# Mutating a minibinder against a CopY family repressor

The target is a bacterial transcriptional repressor of the CopY family.

Target sequence: MRFFSQYAGLQMPSSSRSTPNELPLPTGAELDILAVLWRLGVATVRSVHDQIGKGRAYTTTMKQMQLMTEKGLLIRSERFGSHVYEPALPKEQTQTQIAGDLLQRAFEGSAKSLLLGALSAQAASPAELAEIHKMIGNFQRGKRKSS

Starting binder: STDYEGMSPEELRRVLREFKRAIQRAAGDPDAVKDPNNPAGRDYRVLNLMLRELEGATDPEERRRLKRQLAAALAEVEAAQ

Structure prediction before any mutation:
């Protein structure tokens, strides 16, 4: 079965629309939906609803994802007879926007205070702390992790 | 043409793994299936979602419907050549 090799080789990606730091910040409820999509990659309303869990009607999740699409936080496509959704921005870009807003609004621009707050609020393993220490060192030397 | 509807979920998983590998080879990037700018990668993600829905369904009528939908999607991808 070799037909997929031909299919996979035909597509050259074009530049997608990029509207990075000008999108509205997600609300808490919108961030819950984004977190599911970051994990799933692409999903239907049903898949997102099932992951968020009970206590929310299906139609509430559907309307919220439609509104998020209208706001530019999600991209909706039609493939294989289904409407599917994915985040408009890479996960890291949205995370940077949220961190920047928190720095300005709650931490007076202090990255130290934000970092201390995060580490105090969440238990980090010794392995994660070692990784963070390495990342800080690389950041100071102007080096970036290649991946 | 390939009879995807006659395949087990395990056989369909094998088909999707080969599609994933083909996308990765064509792009020269093991993460090509996650790239939002790669249309074949998006198709892989949607097909993988459909297979996971089939694998999780317990109602026999729903399983038949999901299998028909996945088979039709795979046939569409095959025919796009």
């Amino acid at each position: 079965m070799r037909f997929f090799s031909q299919y996979a080789g035909l597509q050259m990606p074009s530049s997608s629309r990029s509207t990075p730091n000008e999108l509205p910040l997600p609300t808490g409820a919108e961030l819950d939906i984004l977190a599911v999509l970051w994990r799933l990659g692409v999903a239907t309303v049903r898949s997102v609803h099932d992951q968020i869990g009970k206590g929310r009607a299906y139609t509430t999740t559907m309307k919220q994802m439609q509104l998020m699409t209208e706001k530019g936080l999600l991209i909706r496509s039609e493939r294989f007879g289904s409407h599917v959704y994915e985040p408009a921005l890479p996960k890291e870009q949205t995370q940077t926007q949220i961190a920047g807003d928190l720095l300005q609004r709650a931490f007076e621009g202090s990255a130290k205070s934000l970092l201390l707050g995060a580490l105090s609020a969440q238990a980090a393993s010794p392995a994660e702390l070692a990784e963070i220490h390495k990342m800080i060192g690389n950041f100071q030397r102007g080096k970036r992790k290649s991946s | 043409s390939t009879d995807y509807e006659g395949m087990s979920p395990e056989e369909l998983r094998r088909v999707l793994r080969e599609f994933k590998r083909a996308i990765q080879r064509a792009a020269g990037d093991p993460d090509a299936v996650k790239d939002p700018n790669n249309p074949a990668g998006r198709d892989y993600r949607v097909l993988n979602l459909m297979l996971r829905e089939l694998e999780g369904a317990t109602d026999p009528e729903e399983r038949r419907r999901l299998k028909r939908q996945l088979a039709a999607a795979l046939a569409e991808v095959e025919a796009a050549q």

All structures and binding outcomes described here are computed predictions, not measurements.

## D43L and A73I

The binder's Asp43 forms a hydrogen bond with target Tyr7 and a salt bridge with target Arg79. Both it and binder Ala73 lie against target Phe80. What happens when they become leucine and isoleucine?

Predicted binding is greatly reduced, and the starting design remains the running best. The candidate cannot be placed reliably on the target. Lost charge pairing or crowding around Phe80 could be responsible.

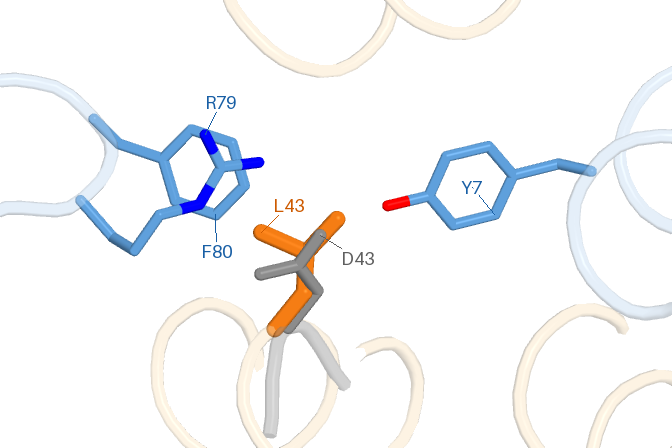
D43L, overlaid on the earlier pose, with the old side chain in gray, the new one in orange and target Tyr7, Arg79 and Phe80 in blue. Each close-up shows one of several predicted models, with close polar atoms joined by dashes; some don't hold up in repeat predictions, and the text doesn't count them.

## A73D and Q81H

Binder Ala73 meets target Phe80, while the terminal Gln81 only grazes target Phe3, Gln6 and Leu10. How do aspartate and histidine fare in their places?

This candidate ranks far lower than the running best, with no dependable binding arrangement. A carboxylate is costly to bury against an aromatic ring, which makes Asp73 the likelier cause, though the mutations are not separated.

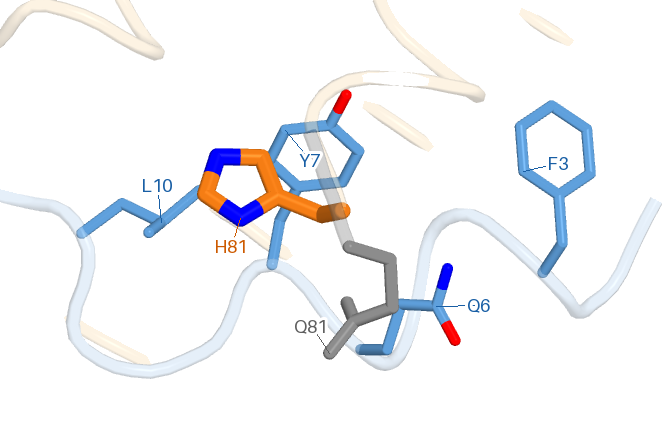
Q81H beside target Phe3, Gln6, Tyr7 and Leu10.

## F19Y and E78S

In the binder's first helix, Phe19 rests against target Phe4 and Tyr7. In its third, Glu78 touches target Phe3. Does it matter if one gains a hydroxyl and the other shrinks to serine?

Predicted binding is essentially unchanged, and neither mutation is kept. The binder shifts, and neither new residue holds a consistent contact, suggesting that these interactions with the target's N-terminus contribute little.

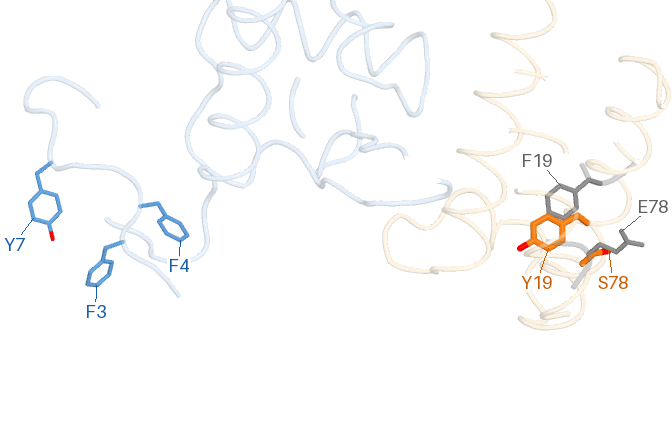
F19Y and E78S with target Phe3, Phe4 and Tyr7.

## A73R

The binder's Ala73 presents just a methyl group to target Phe80. Can arginine, which often stacks on aromatic rings, take its place?

Predicted affinity is much lower, and the binder's position becomes uncertain. This single mutation shows that the site is sensitive, probably because a long, charged side chain has no room beside the ring.

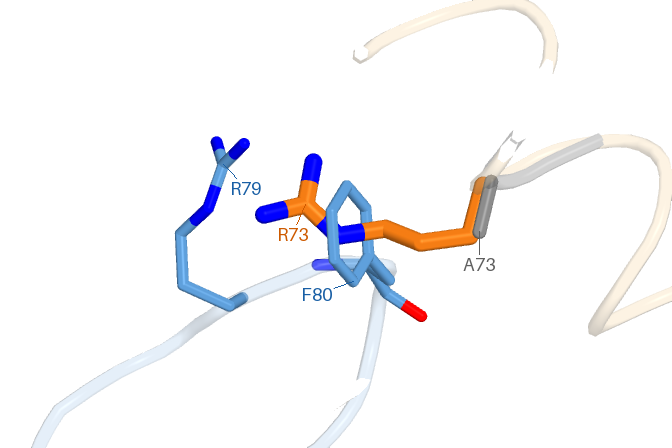
A73R, overlaid on the earlier pose, near target Arg79 and Phe80.

## R42A and V77N

Binder Arg42, in the second helix, brushes target Ser77 and Glu86. Binder Val77, in the third, sits among target Phe4, Tyr7 and Phe80. What follows from trimming the arginine and making the valine polar?

The candidate scores below the running best and has no reliable placement. Asparagine may suit those aromatic neighbors poorly, or the positive charge near Glu86 may be missed.

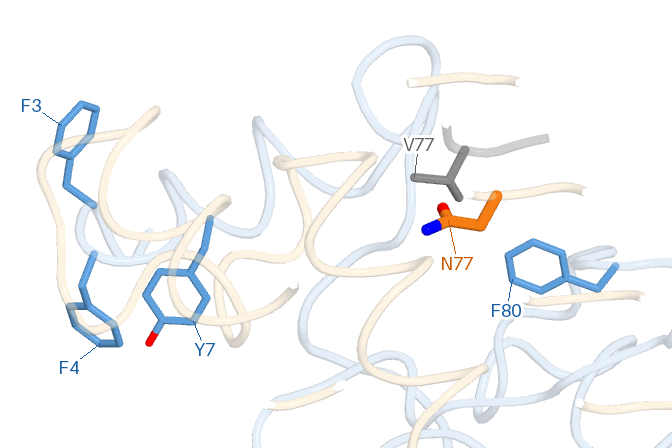
V77N with target Phe3, Phe4, Tyr7 and Phe80.

## A26V and E78W

The binder's Ala26 contacts target Ala8, and its Glu78 contacts target Phe3. What does more hydrophobic surface do at these sites?

The candidate ranks about level with the running best and is set aside. In a shifted pose, Val26 and binder Ile23 meet target Phe4, Trp78 touches Phe3, and binder Asp43 leans on target Tyr7. Again, contacts with the target's N-terminus seem to count for little.

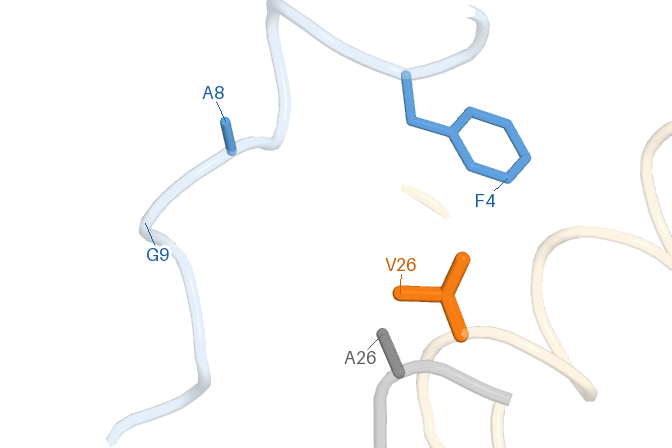
A26V near target Phe4, Ala8 and Gly9.

## R45M and V46I

On the binder's second helix, Arg45 forms a salt bridge with target Glu86, and Val46 nestles among target Val42, Phe80 and Val84. How does the design respond to methionine and isoleucine here?

Predicted binding is improved, and this candidate becomes the running best, carrying both mutations forward. Ile46 keeps the valine's partners and also reaches target Arg79, while Met45 skims target Leu40 and Val42. The pose shifts, so that binder Gln69 hydrogen bonds to the Phe80 backbone and binder Glu62 pairs with target Arg46, although binder Arg65 brings a like charge near that arginine.

Isoleucine's extra carbon may fill the hydrophobic patch more completely, but neither mutation can be credited alone.

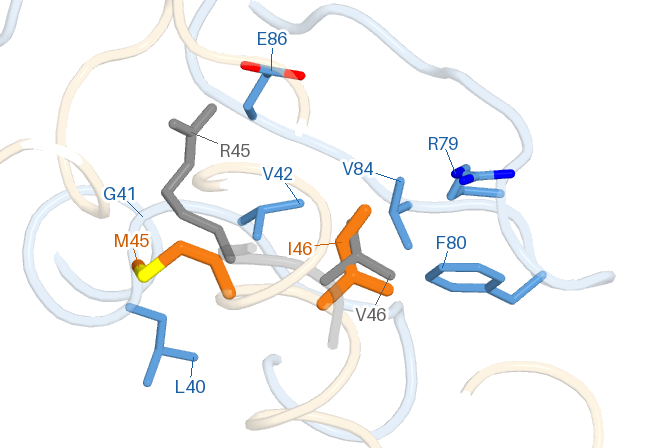
V46I and R45M with target Leu40, Val42, Arg79, Phe80, Val84 and Glu86.

## E53W and E76I

Binder Glu53 now hydrogen bonds to target Thr44 and Ser47. Binder Glu76 pairs with target Arg79 and flanks target Phe80. Can tryptophan and isoleucine stand in for these acids?

The pair is expected to reduce affinity sharply, and no trustworthy pose emerges. Neither replacement can accept side-chain hydrogen bonds or balance a positive charge as glutamate does, a plausible cost at either site.

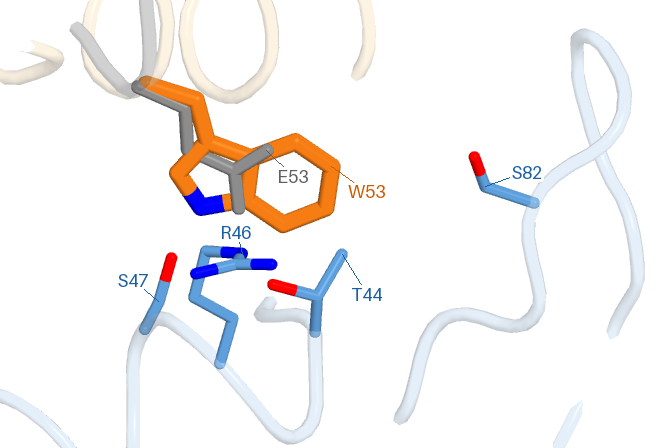
E53W, overlaid on the earlier pose, with target Thr44, Arg46, Ser47 and Ser82.

## Q69L

From the binder's third helix, Gln69 hydrogen bonds to target Ser82 and the backbone of target Phe80. What is the effect of a nonpolar leucine?

Predicted binding is about unchanged, so glutamine stays. Leu69 finds no lasting partner. Target Arg46 loses its salt bridge with binder Glu62, but also its closeness to binder Arg65. These interactions may be weak, or their losses may offset one another.

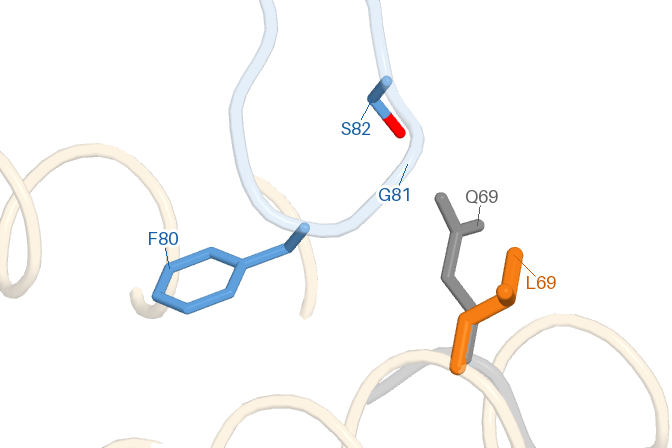
Q69L beside target Phe80, Gly81 and Ser82.

## M45W and E62W

Binder Met45 lightly contacts target Leu40 and Val42, and binder Glu62 pairs with target Arg46. What if both become tryptophan?

This candidate ranks lower. Trp45 makes no consistent contact, Trp62 only grazes Arg46, and binder Arg65 is no longer near that residue. The large rings apparently find no surface to settle against.

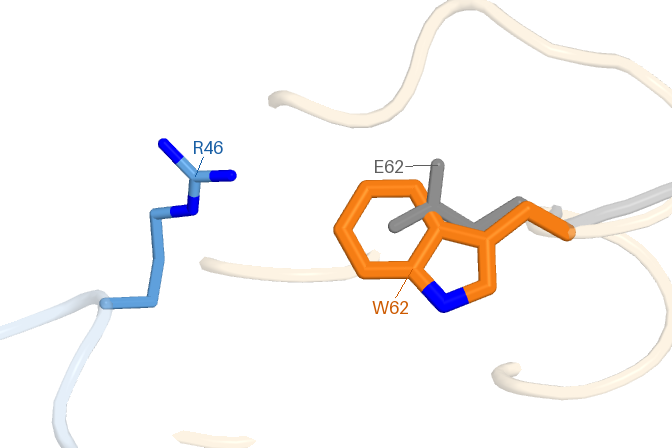
E62W near target Arg46, with the old binder overlaid on the new pose.

## R42K and D43I

In the running best, Arg42 hydrogen bonds to target Ser77 and pairs with target Glu86. Its neighbor Asp43 pairs with target Arg79 and touches target Phe80. Will lysine and isoleucine serve instead?

Predicted affinity is far lower, with the binding arrangement unresolved. Lysine preserves a charge whereas isoleucine removes one, so losing Asp43 is the more obvious suspect. That fits the candidate containing D43L, although neither isolates the position.

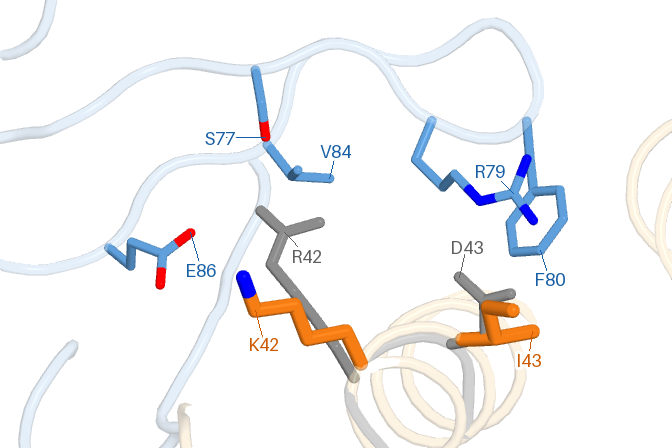
R42K and D43I, overlaid on the earlier pose, with target Ser77, Arg79, Phe80 and Glu86.

## L49Y

Leu49, on the binder's second helix, rests against target Ala43. How does tyrosine, with its ring and hydroxyl, compare?

It scores below the running best. Tyr49 contacts target Ala43 and Thr44 and hydrogen bonds to target Ser47. The binder shifts, its Glu53 loses the bonds to Thr44 and Ser47, and its Glu62 parts from target Arg46. The rigid ring may be too bulky to fit without displacing the helix.

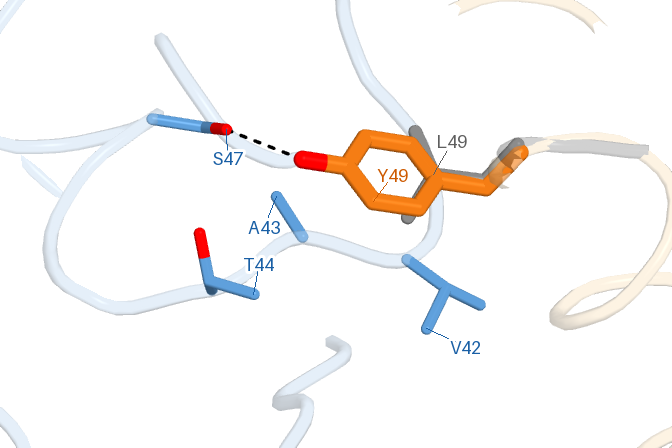
L49Y with target Val42, Ala43, Thr44 and Ser47, the old binder overlaid on the new pose.

## L49I and A73F

Binder Leu49 touches target Ala43, and binder Ala73 touches target Phe80. What comes of moving the leucine's branch point and offering Phe80 an aromatic partner?

Predicted binding is strongly reduced, and the candidate has no well-defined position. Crowding by Phe73 would agree with the earlier replacements of Ala73, though Ile49 may contribute.

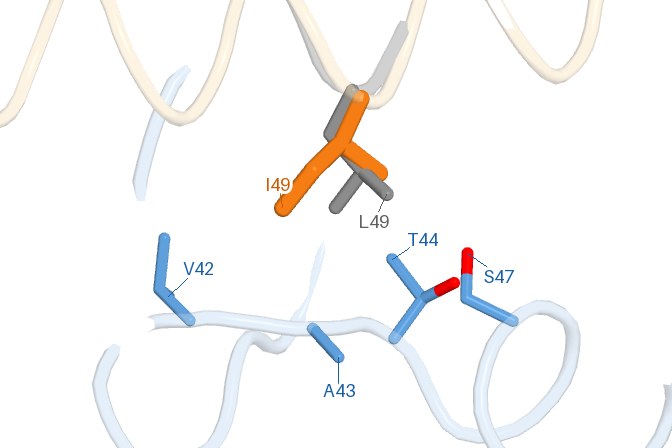
L49I, overlaid on the earlier pose, near target Val42, Ala43, Thr44 and Ser47.

## M45I and I46W

The binder's Met45 skims target Leu40 and Val42, while its Ile46 fits among target Val42, Arg79, Phe80 and Val84. How does this patch take to isoleucine at 45 and tryptophan at 46?

The candidate ranks far lower. Ile45 has no regular partner, and Trp46 spreads across target Ser77, Glu78, Arg79, Phe80 and Val84, leaving Val42. As the pose shifts, binder Gln69 loses target Ser82, and binder Glu62 and Arg65 leave target Arg46. Despite its broad reach, tryptophan probably wedges the helix out of a closer fit.

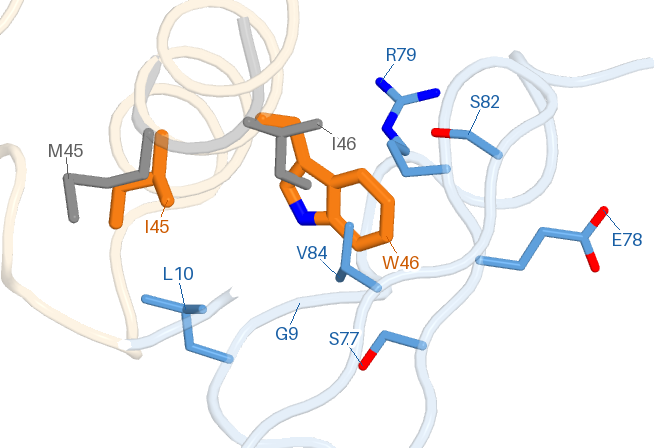
I46W and M45I with target Ser77, Glu78, Arg79 and Val84, the old binder overlaid on the new pose.

## A73W

Binder Ala73 lies against target Phe80. With nothing else changed, can a tryptophan stack on that ring?

The mutation is expected to reduce affinity greatly, and the complex cannot be modelled with confidence. Since charged, branched and aromatic replacements all accompany large drops, alanine's small size is probably what matters.

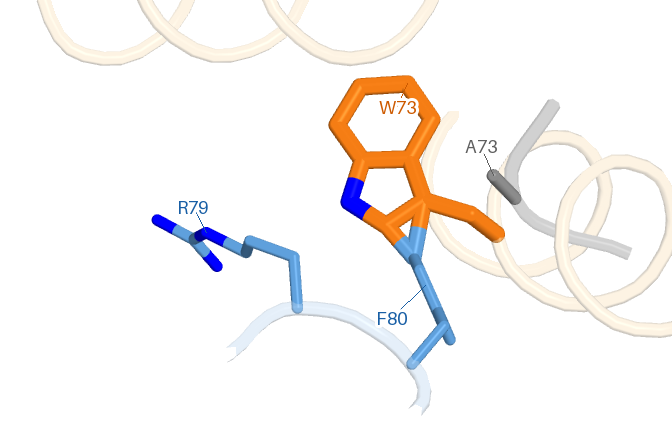
A73W beside target Arg79 and Phe80.

## E53K

Binder Glu53 hydrogen bonds to target Thr44 and Ser47. What does reversing its charge do?

Predicted affinity is lower. Lys53 holds no stable contact, and the binder moves: its Gln69 loses the target Phe80 backbone, while its Glu62 and Arg65 draw away from target Arg46. Lysine cannot accept the glutamate's hydrogen bonds and may also be repelled by Arg46.

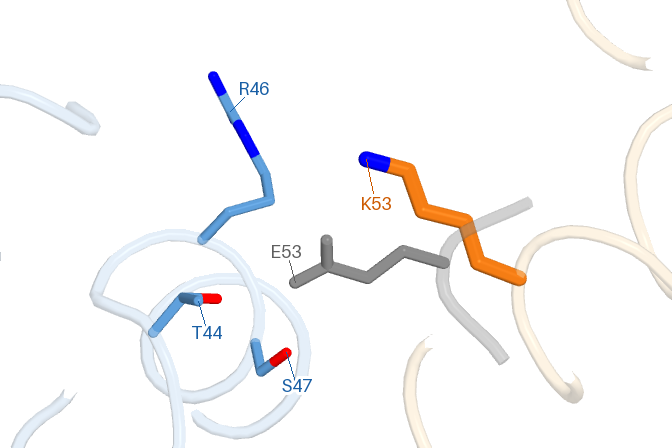
E53K with target Thr44, Arg46 and Ser47.

## R42Q and E78L

Binder Arg42 engages target Ser77 and Glu86, whereas binder Glu78 has no regular contact in the running best. What happens when both lose their charge?

The candidate scores far below the running best, and its placement is uncertain. Losing the salt bridge to Glu86 is the likelier explanation, although an effect of Leu78 cannot be excluded.

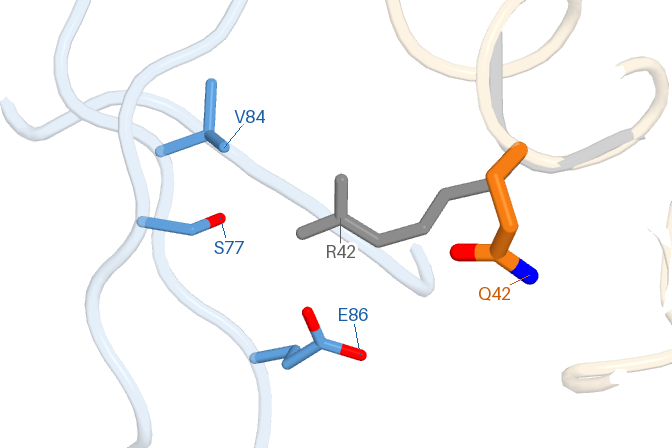
R42Q, overlaid on the earlier pose, with target Ser77, Val84 and Glu86.

## L49Q

Binder Leu49 makes a nonpolar contact with target Ala43. How does glutamine, similar in bulk but tipped with an amide, fare there?

Predicted binding is greatly improved, making this the new running best. Gln49 hydrogen bonds to the backbone of target Val42 and Thr44 and to target Ser47, while lying against Ala43 and Ser47. Binder Arg42 settles against Val42, and binder Met45 against target Leu40. Binder Glu53 gives up its bonds to Thr44 and Ser47, and binder Glu62 its salt bridge to target Arg46.

A flexible amide both donates and accepts hydrogen bonds, so it probably satisfies this loop's backbone in a way that leucine, isoleucine and tyrosine cannot.

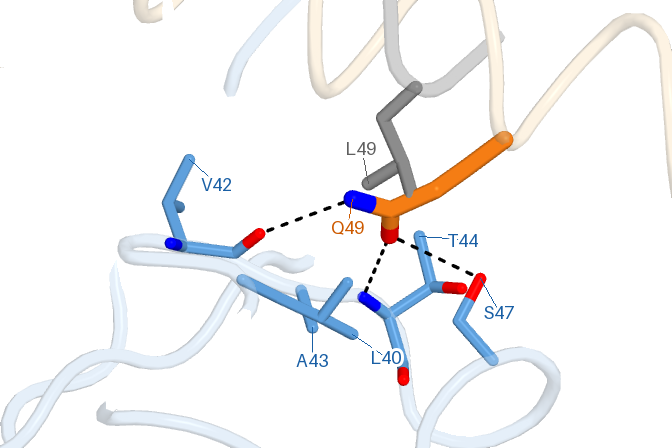
L49Q with target Leu40, Val42, Ala43, Thr44 and Ser47.

## What the predictions favor

The best design overall carries R45M, V46I and L49Q. It ranks far higher than the start, and its interface is predicted with confidence.

Final binder: STDYEGMSPEELRRVLREFKRAIQRAAGDPDAVKDPNNPAGRDYMILNQMLRELEGATDPEERRRLKRQLAAALAEVEAAQ

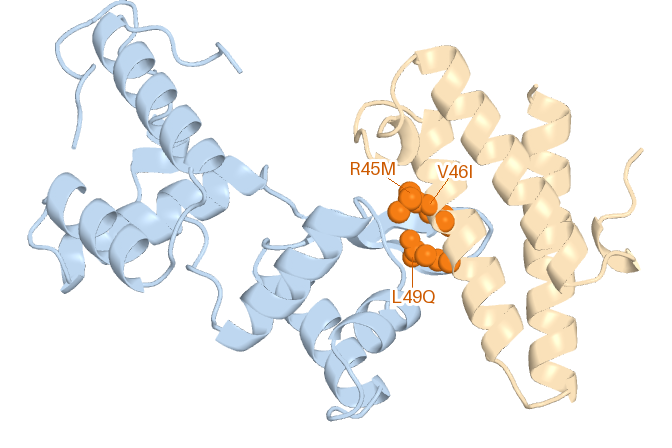
The final complex, with the target in pale blue, the binder in pale orange and the side chains changed by R45M, V46I and L49Q as orange spheres.

The predictions favor a binder that surrounds target Phe80, here using Asp43, Ile46, Leu47, Met50, Ala73, Glu76 and Val77. Binder position 73 does best as a small alanine. Position 46 suits a medium, branched hydrophobic residue that also reaches target Val42 and Val84, accompanied here by Met45 against target Leu40.

Around that core, they favor matched polar groups, most clearly glutamine at binder position 49 for the target's Val42 to Thr44 loop. Binder Asp43 and Glu76 pair with target Arg79, and binder Arg42 with target Glu86, though the evidence for these charges comes from double mutations. Binder Glu53 ends up against target Arg46, while positions 19, 26, 69 and 78 appear more tolerant.

The changes to avoid, by these predictions, are anything larger than alanine at 73, bulky rings at 46 or 49, a positive charge at 53, and probably removal of the charges at 42, 43 and 76.